Mutating a nanobody against a biotin carboxyl carrier protein

The starting design is a nanobody that lays its CDR2 and nearby framework along a strand of its target, the biotin carboxyl carrier protein subunit of acetyl-CoA carboxylase from Bacteroidota. All structures and changes in binding described here come from computation, not experiment.

Target: MDQLIKAMGYADKKIQAFKELKAPMPGLILEIQVSEGQDIEEGDTLLILEAMKMENVIKAPGSGKVKRILLEKGAKVDKNEVIIEMA

Starting nanobody: DVQLVESGGGLVQAGGSLRVSCAASGRTSDIKLTGWFRQAPGKEREFVAAITGDGLIEYYADSVKGRFTISRDSAKNTVYLQMNSLKPEDTAVYYCAAIVGPIPDNLNQPEMYNYWGQGTQVTVSS

The predicted pose of the binder on its target:
């Protein structure tokens, strides 16, 4: 029970941690697969970033509604730069 | 003290599909990244794809993007590589590898991985 509760209690952290999607590394935004106002669920693809000659597919850590998309396809990002704000 | 076992390799015609699996055992909760590399005869081992332990970031080499999909089943401690639209140049031994420490920026380098499987042969006939 305690281990299950700790895993499920992570939901509050996921909601709080998902106020913003930040770039996990410097790179180039290849694609943003969500729109402002869109409802998303955990595991949905949010964006694709090119870094280190690799395609990086970034997924939602929890559910929510997209408030703003601060950058667009073709933008260069630095590590921890905010790309998407959640409502 | 992590063991990795690949399975699912085989012979397939060009344009076909195949799924390879990497089953992990031992201290599997320590795995921060599971990746796939491949090595064709006479070539260096090259990065194919990787997935973080929490499943939130998937990485793909340019040569396989759009054709290969990495995924995980945490209940089975298994990582899958679904390979679609296979080409003869995809022929290689496919190796599963794991990182148990902090994920480095150069995760496409084989020397960054702590544990390796024995490999599974994938052969794509023309």
């Amino acid at each position: 029970m305690d281990q299950l509760i700790k895993a499920m209690g992570y939901a509050d952290k996921k909601i709080q941690a998902f106020k913003e999607l930040k770039a996990p590394m410097p790179g180039l935004i290849l694609e943003i697969q969500v729109s402002e106002g869109q409802d998303i669920e955990e595991g949905d693809t949010l964006l694709i970033l090119e870094a280190m000659k690799m395609e990086n597919v970034i997924k939602a850590p929890g559910s929510g509604k997209v408030k703003r998309i601060l950058l667009e396809k073709g933008a260069k990002v630095d590590k921890n730069e905010v790309i998407i704000e959640m409502a | 003290d992590v063991q990795l076992v690949e399975s699912g390799g085989g012979l397939v015609q060009a344009g076909g599909s195949l799924r390879v699996s990497c089953a992990a055992s031992g201290r599997t909760s320590d795995i921060k990244l599971t990746g796939w590399f491949r090595q064709a005869p006479g070539k260096e081992r090259e990065f194919v794809a990787a997935i973080t332990g929490d499943g939130l970031i998937e990485y793909y080499a340019d040569s396989v993007k759009g054709r290969f999909t990495i995924s995980r089943d945490s209940a089975k401690n298994t990582v899958y590589l679904q390979m679609n639209s296979l080409k003869p140049e995809d022929t290689a031994v496919y190796y599963c590898a794991a990182i148990v420490g902090p994920i480095p920026d150069n995760l496409n380098q084989p020397e960054m991985y702590n544990y390796w499987g024995q490999g599974t042969q994938v052969t794509v006939s023309s």

Residues are numbered sequentially along each chain, not by an antibody scheme. The nanobody's Leu56, Glu58 and Tyr60 form backbone hydrogen bonds with the target's Lys59, Val57 and Glu55, respectively, while its Phe47, Leu107 and Asn108 gather around the target's Met54. Each trial mutates the best design so far.

1. In the nanobody's CDR3, Asn108 rests against the target's Met54. What follows from changing asparagine 108 to threonine? Predicted affinity decreases. Threonine keeps the contact and the nanobody's Tyr59 also reaches that methionine, so the contacts do not explain the loss.

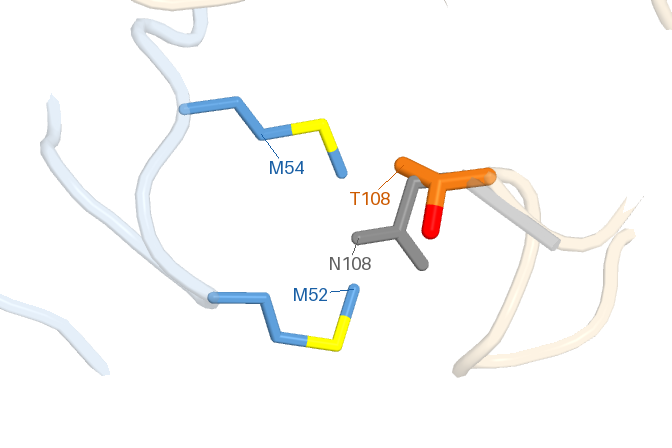
Asparagine 108 to threonine near target Met52 and Met54, with the old side chain gray, the new one orange and target residues blue. Here and below, any dashes link polar atoms that lie close in one sampled model; the text goes by what most predictions agree on, which may be fewer bonds.

2. Besides its backbone bond to target Val57, the nanobody's Glu58 lies against target Lys59 and forms a salt bridge with it. What does glutamate 58 to phenylalanine do? It is predicted to diminish binding sharply, leaving no reliable pose. The ring cannot pair with lysine's positive charge, which probably matters.

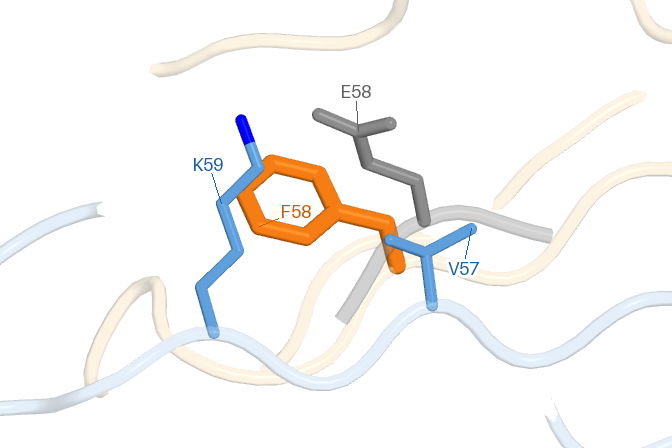
Glutamate 58 to phenylalanine, with target Val57 and Lys59.

3. Leu56 touches target Pro61, Ile57 touches target Pro24, and Glu58 pairs with target Lys59. What about leucine 56 to glycine, isoleucine 57 to leucine and glutamate 58 to aspartate together? Predicted affinity falls steeply, and the placement becomes uncertain. Aspartate keeps the charge with less reach, but its effect cannot be separated from the others.

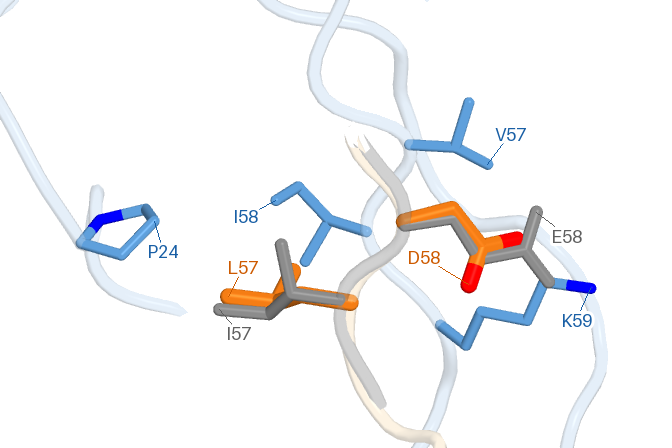
Mutations at 57 and 58 on the earlier pose, with target Pro24, Val57 and Lys59.

4. How does glutamate 58 to valine, at the salt bridge to target Lys59, fare alone? Predicted affinity decreases greatly, with no dependable pose. Valine generally suits strands, so the missing charge or reach is the likelier cause.

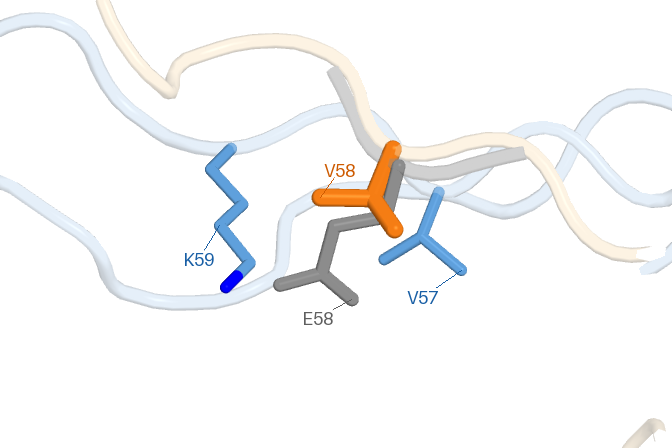
Glutamate 58 to valine, with target Val57 and Lys59.

5. Leu56 and Ile57 meet the target's Pro61 and Pro24, and Tyr59 lies on its Met25 and Asn56. What comes of leucine 56 to valine, isoleucine 57 to threonine and tyrosine 59 to leucine? The combination is predicted to diminish binding severely and has no convincing placement. All three side chains shrink, plausibly thinning the packing.

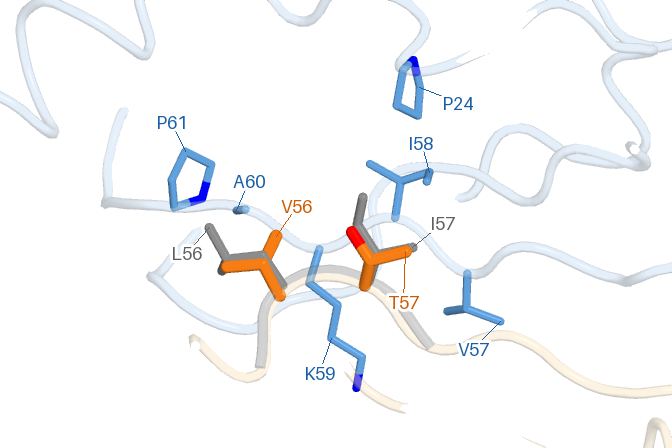
Mutations at 56 and 57 on the earlier pose, with target Pro24, Lys59 and Pro61.

6. Leu56 bonds to the backbone of target Lys59 and leans on target Pro61. What does leucine 56 to glycine do by itself? Predicted affinity drops sharply, and the pose is no longer trustworthy. Glycine removes the nonpolar contact and may loosen the bonded backbone. This mutation alone could account for trial 3.

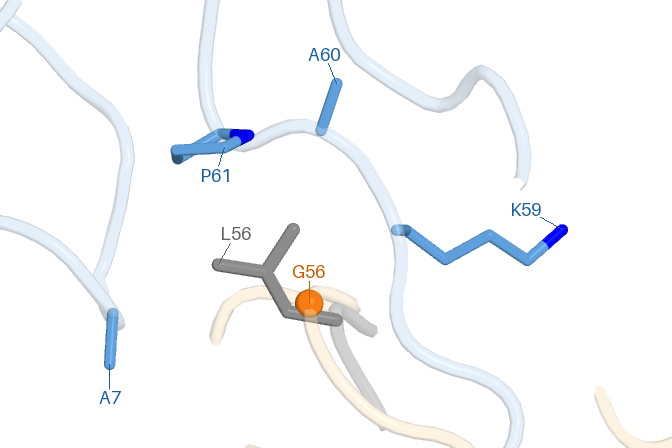
Leucine 56 to glycine, with target Lys59, Ala60 and Pro61.

7. The nanobody's Gly55 only grazes target Lys59. Does glycine 55 to serine matter? Predicted affinity is essentially unchanged, and the mutation is not kept. Serine also stays at the fringe, which may explain the tolerance, although Tyr59 loses touch with target Met25.

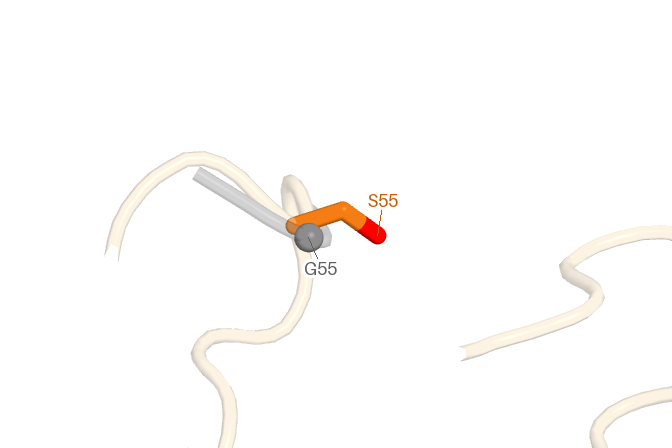
Glycine 55 to serine, with no target residue close enough to draw.

8. Gly55 brushes target Lys59, Glu58 pairs with it, and Asn106 skims target Met52. What happens with glycine 55 to serine, glutamate 58 to valine and asparagine 106 to phenylalanine? Predicted affinity decreases steeply, without a credible pose. Val58 did this alone, so little can be learned about Phe106.

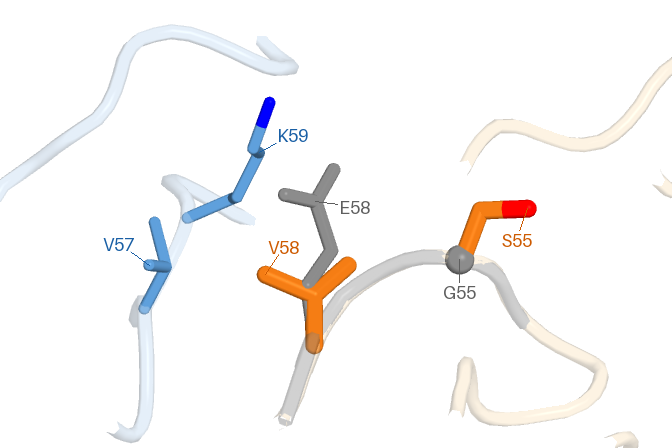
Mutations at 55 and 58 on the earlier pose, with target Val57 and Lys59.

9. What if target Lys59's salt-bridge partner is changed again, glutamate 58 to tyrosine? This is predicted to diminish binding greatly and leaves the placement unresolved. A hydroxyl can hydrogen-bond, but apparently cannot substitute for the carboxylate.

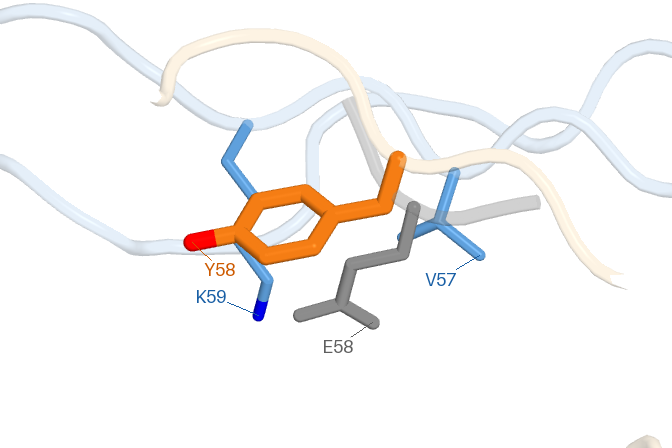
Glutamate 58 to tyrosine, with target Val57 and Lys59.

10. In CDR3, Leu107 sits against target Met54. What is the effect of leucine 107 to proline? Predicted affinity increases, and this becomes the best design so far. Proline keeps the contact, and Tyr59 now meets the same methionine. That addition also accompanied the loss in trial 1, so a stiffer loop may be the better explanation.

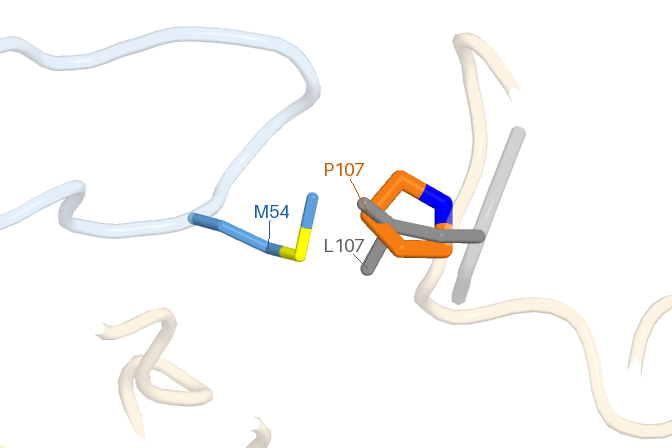
Leucine 107 to proline, with target Met54.

11. With Pro107 in place, Leu56 touches the target's Lys59 and Pro61, Glu58 holds its salt bridge, and Tyr59 covers the target's Met54 and Asn56. How do leucine 56 to methionine, glutamate 58 to valine and tyrosine 59 to leucine fare? Predicted affinity falls heavily, and no reliable pose emerges. Val58 is again a sufficient suspect.

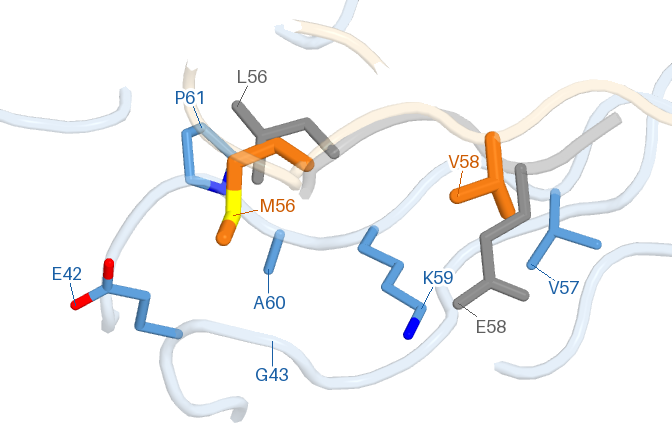
Mutations at 56 and 58, with target Val57, Lys59 and Pro61.

12. The nanobody's Gly53 and Tyr113 make no lasting target contact, and Asn106 only skims target Met52. What about glycine 53 to alanine, asparagine 106 to tyrosine and tyrosine 113 to phenylalanine? Together they are predicted to boost binding greatly, and all are carried forward. Tyr106 nestles against the target's Met25, Ala51 and Met52 and hydrogen-bonds to its Pro26 backbone. The nanobody's Asp62 gains packing and a backbone bond with target Lys53, and Asp105 reaches target Met25, while Pro107 eases off target Met54. A ring with a polar tip suits this largely nonpolar patch, though Ala53 and Phe113, still without steady contacts, may help indirectly.

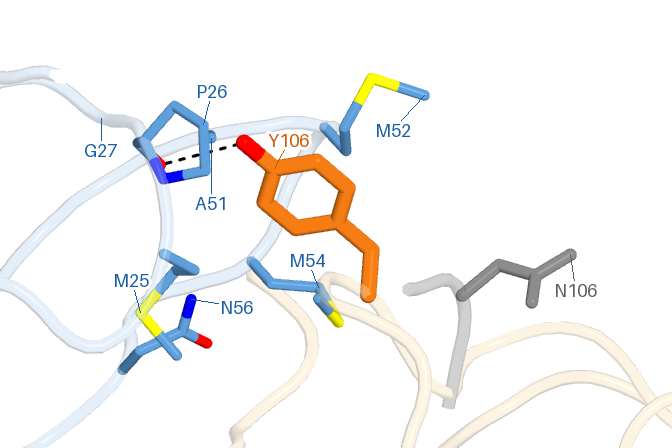
Asparagine 106 to tyrosine, with target Met25, Pro26, Ala51 and Met52.

13. Glu58 pairs with target Lys59, Asp105 pairs with target Lys79, and Tyr106 fills its patch. What follows from glutamate 58 to lysine, aspartate 105 to serine and tyrosine 106 to glutamine? Predicted affinity decreases drastically, with no believable placement. Two salt bridges and the ring go at once, and the new lysine may repel target Lys59.

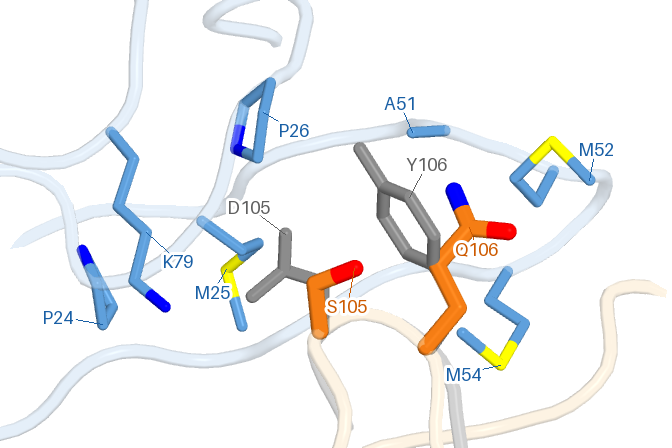
Mutations at 105 and 106 on the earlier pose, with target Met25, Pro26 and Lys79.

14. Tyr59 now spans the target's Met25, Met54 and Asn56. What does tyrosine 59 to arginine do? It is predicted to diminish binding. Arginine hydrogen-bonds to target Asn56 but gives up the packing, and Tyr106 loses target Met25. The methionines seem to prefer a ring to a charge.

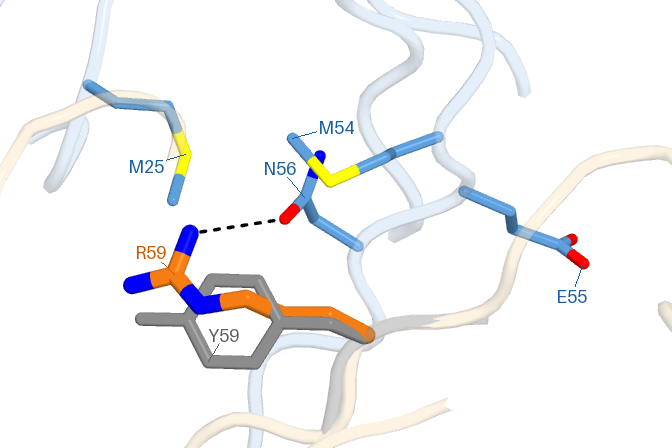
Tyrosine 59 to arginine, with target Met25, Met54 and Asn56.

15. Tyr106 covers the patch around target Met52, Pro107 grazes target Met54, and Met112 has no stable contact. What comes of tyrosine 106 to asparagine, proline 107 to leucine and methionine 112 to glutamate? Predicted affinity drops steeply. Leu107 regains target Met54, but Asn106 hardly reaches target Met52, Glu112 finds no steady partner, and the contacts Asp62 and Asp105 gained in trial 12 vanish. Ala53 and Phe113 remain, which points toward Tyr106 as the source of that gain without proving it.

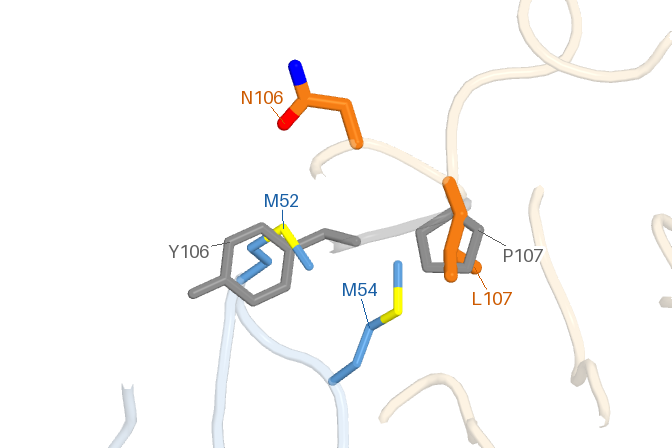
Mutations at 106 and 107, the old nanobody laid onto the new pose, with target Met52 and Met54.

16. Leu56 still bonds to target Lys59 and rests on target Pro61. How does leucine 56 to valine fare alone? Predicted affinity decreases. Both contacts survive, so they offer no clear explanation, though the shorter side chain may cover the proline less well.

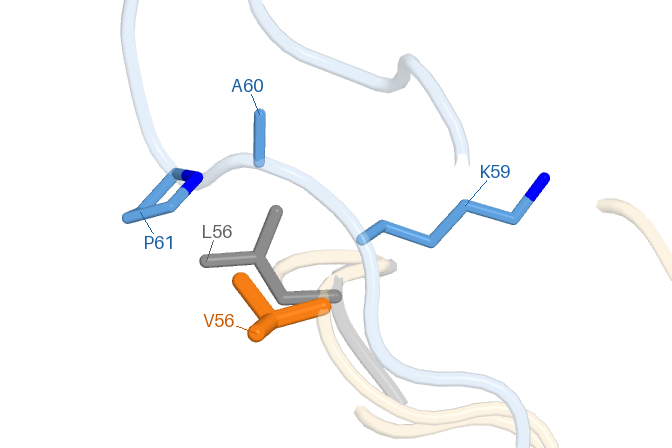
Leucine 56 to valine, with target Lys59, Ala60 and Pro61.

17. Tyr106 touches the target's Met25, Ala51 and Met52 and bonds to its Pro26. What is the effect of tyrosine 106 to leucine? This mutation is predicted to diminish binding. Leucine meets the target's Ala51, Met52 and Met54 but misses its Met25 and the hydrogen bond, and Asp105 slips off target Pro26. Tyrosine's reach and hydroxyl probably add what hydrophobicity alone cannot.

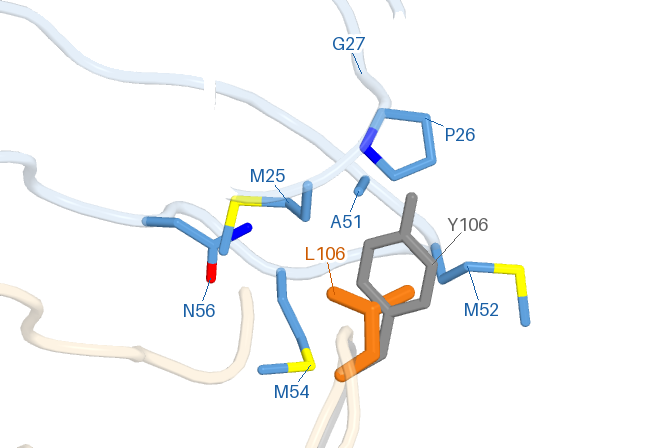
Tyrosine 106 to leucine, with target Met25, Pro26, Ala51, Met52 and Met54.

18. Ile57 contacts the target's Pro24, Met25 and Ile58, while Glu58 and Asp105 pair with its Lys59 and Lys79. What about isoleucine 57 to leucine, glutamate 58 to lysine and aspartate 105 to glutamine? Predicted affinity falls sharply, and the pose is in doubt. Losing both acids is a plausible cause, and Leu57 cannot be judged separately.

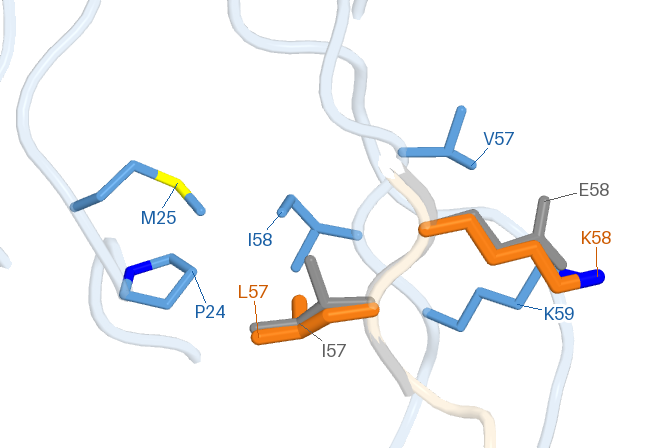
Mutations at 57 and 58 on the earlier pose, with target Pro24, Met25 and Lys59.

19. Leu56 lies on target Pro61, Asp105 pairs with target Lys79, and Tyr106 bonds to target Pro26. What happens with leucine 56 to lysine, aspartate 105 to asparagine and tyrosine 106 to glutamine? They are predicted to diminish binding severely, with no secure placement even though Glu58 remains. The lost packing, the lost acid or a new positive charge near target Lys59 could each contribute.

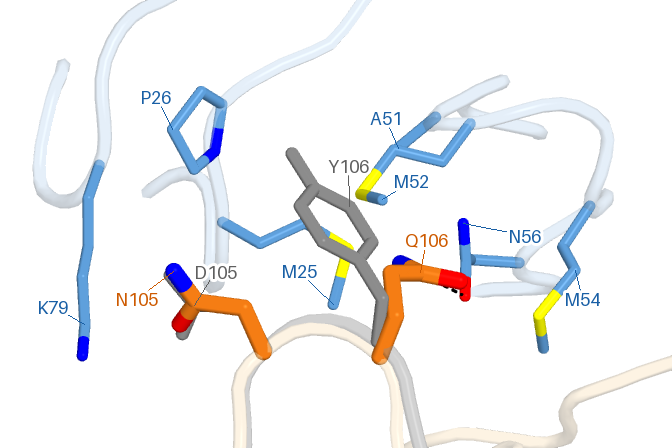
Mutations at 105 and 106, with target Met25, Pro26, Met52 and Lys79.

The best design overall comes from trial 12 and carries Ala53, Tyr106, Pro107 and Phe113. Its interface is modelled with confidence, and its predicted affinity is far above the starting design's.

Final nanobody: DVQLVESGGGLVQAGGSLRVSCAASGRTSDIKLTGWFRQAPGKEREFVAAITADGLIEYYADSVKGRFTISRDSAKNTVYLQMNSLKPEDTAVYYCAAIVGPIPDYPNQPEMFNYWGQGTQVTVSS

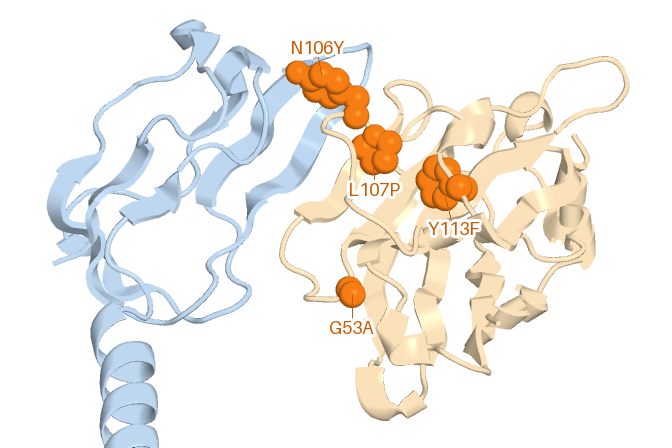
The final complex, target pale blue and nanobody pale orange, with mutated side chains as orange spheres.

The predictions favor a binder that pairs its backbone with the target strand from Glu55 to Lys59. Along that stretch of the binder, they favor leucine at 56 against target Pro61, glutamate at 58 opposite target Lys59, and tyrosine at 59 over the target's Met25 and Met54. In CDR3 they favor tyrosine at 106, combining nonpolar packing with a bond to target Pro26, followed by proline at 107 and asparagine at 108. Ile57 and the acidic Asp105, facing target Lys79, look worth keeping, though neither was mutated alone. The changes to avoid, by these predictions, are an uncharged residue at 58, a smaller one at 56, arginine at 59 and loss of the ring at 106.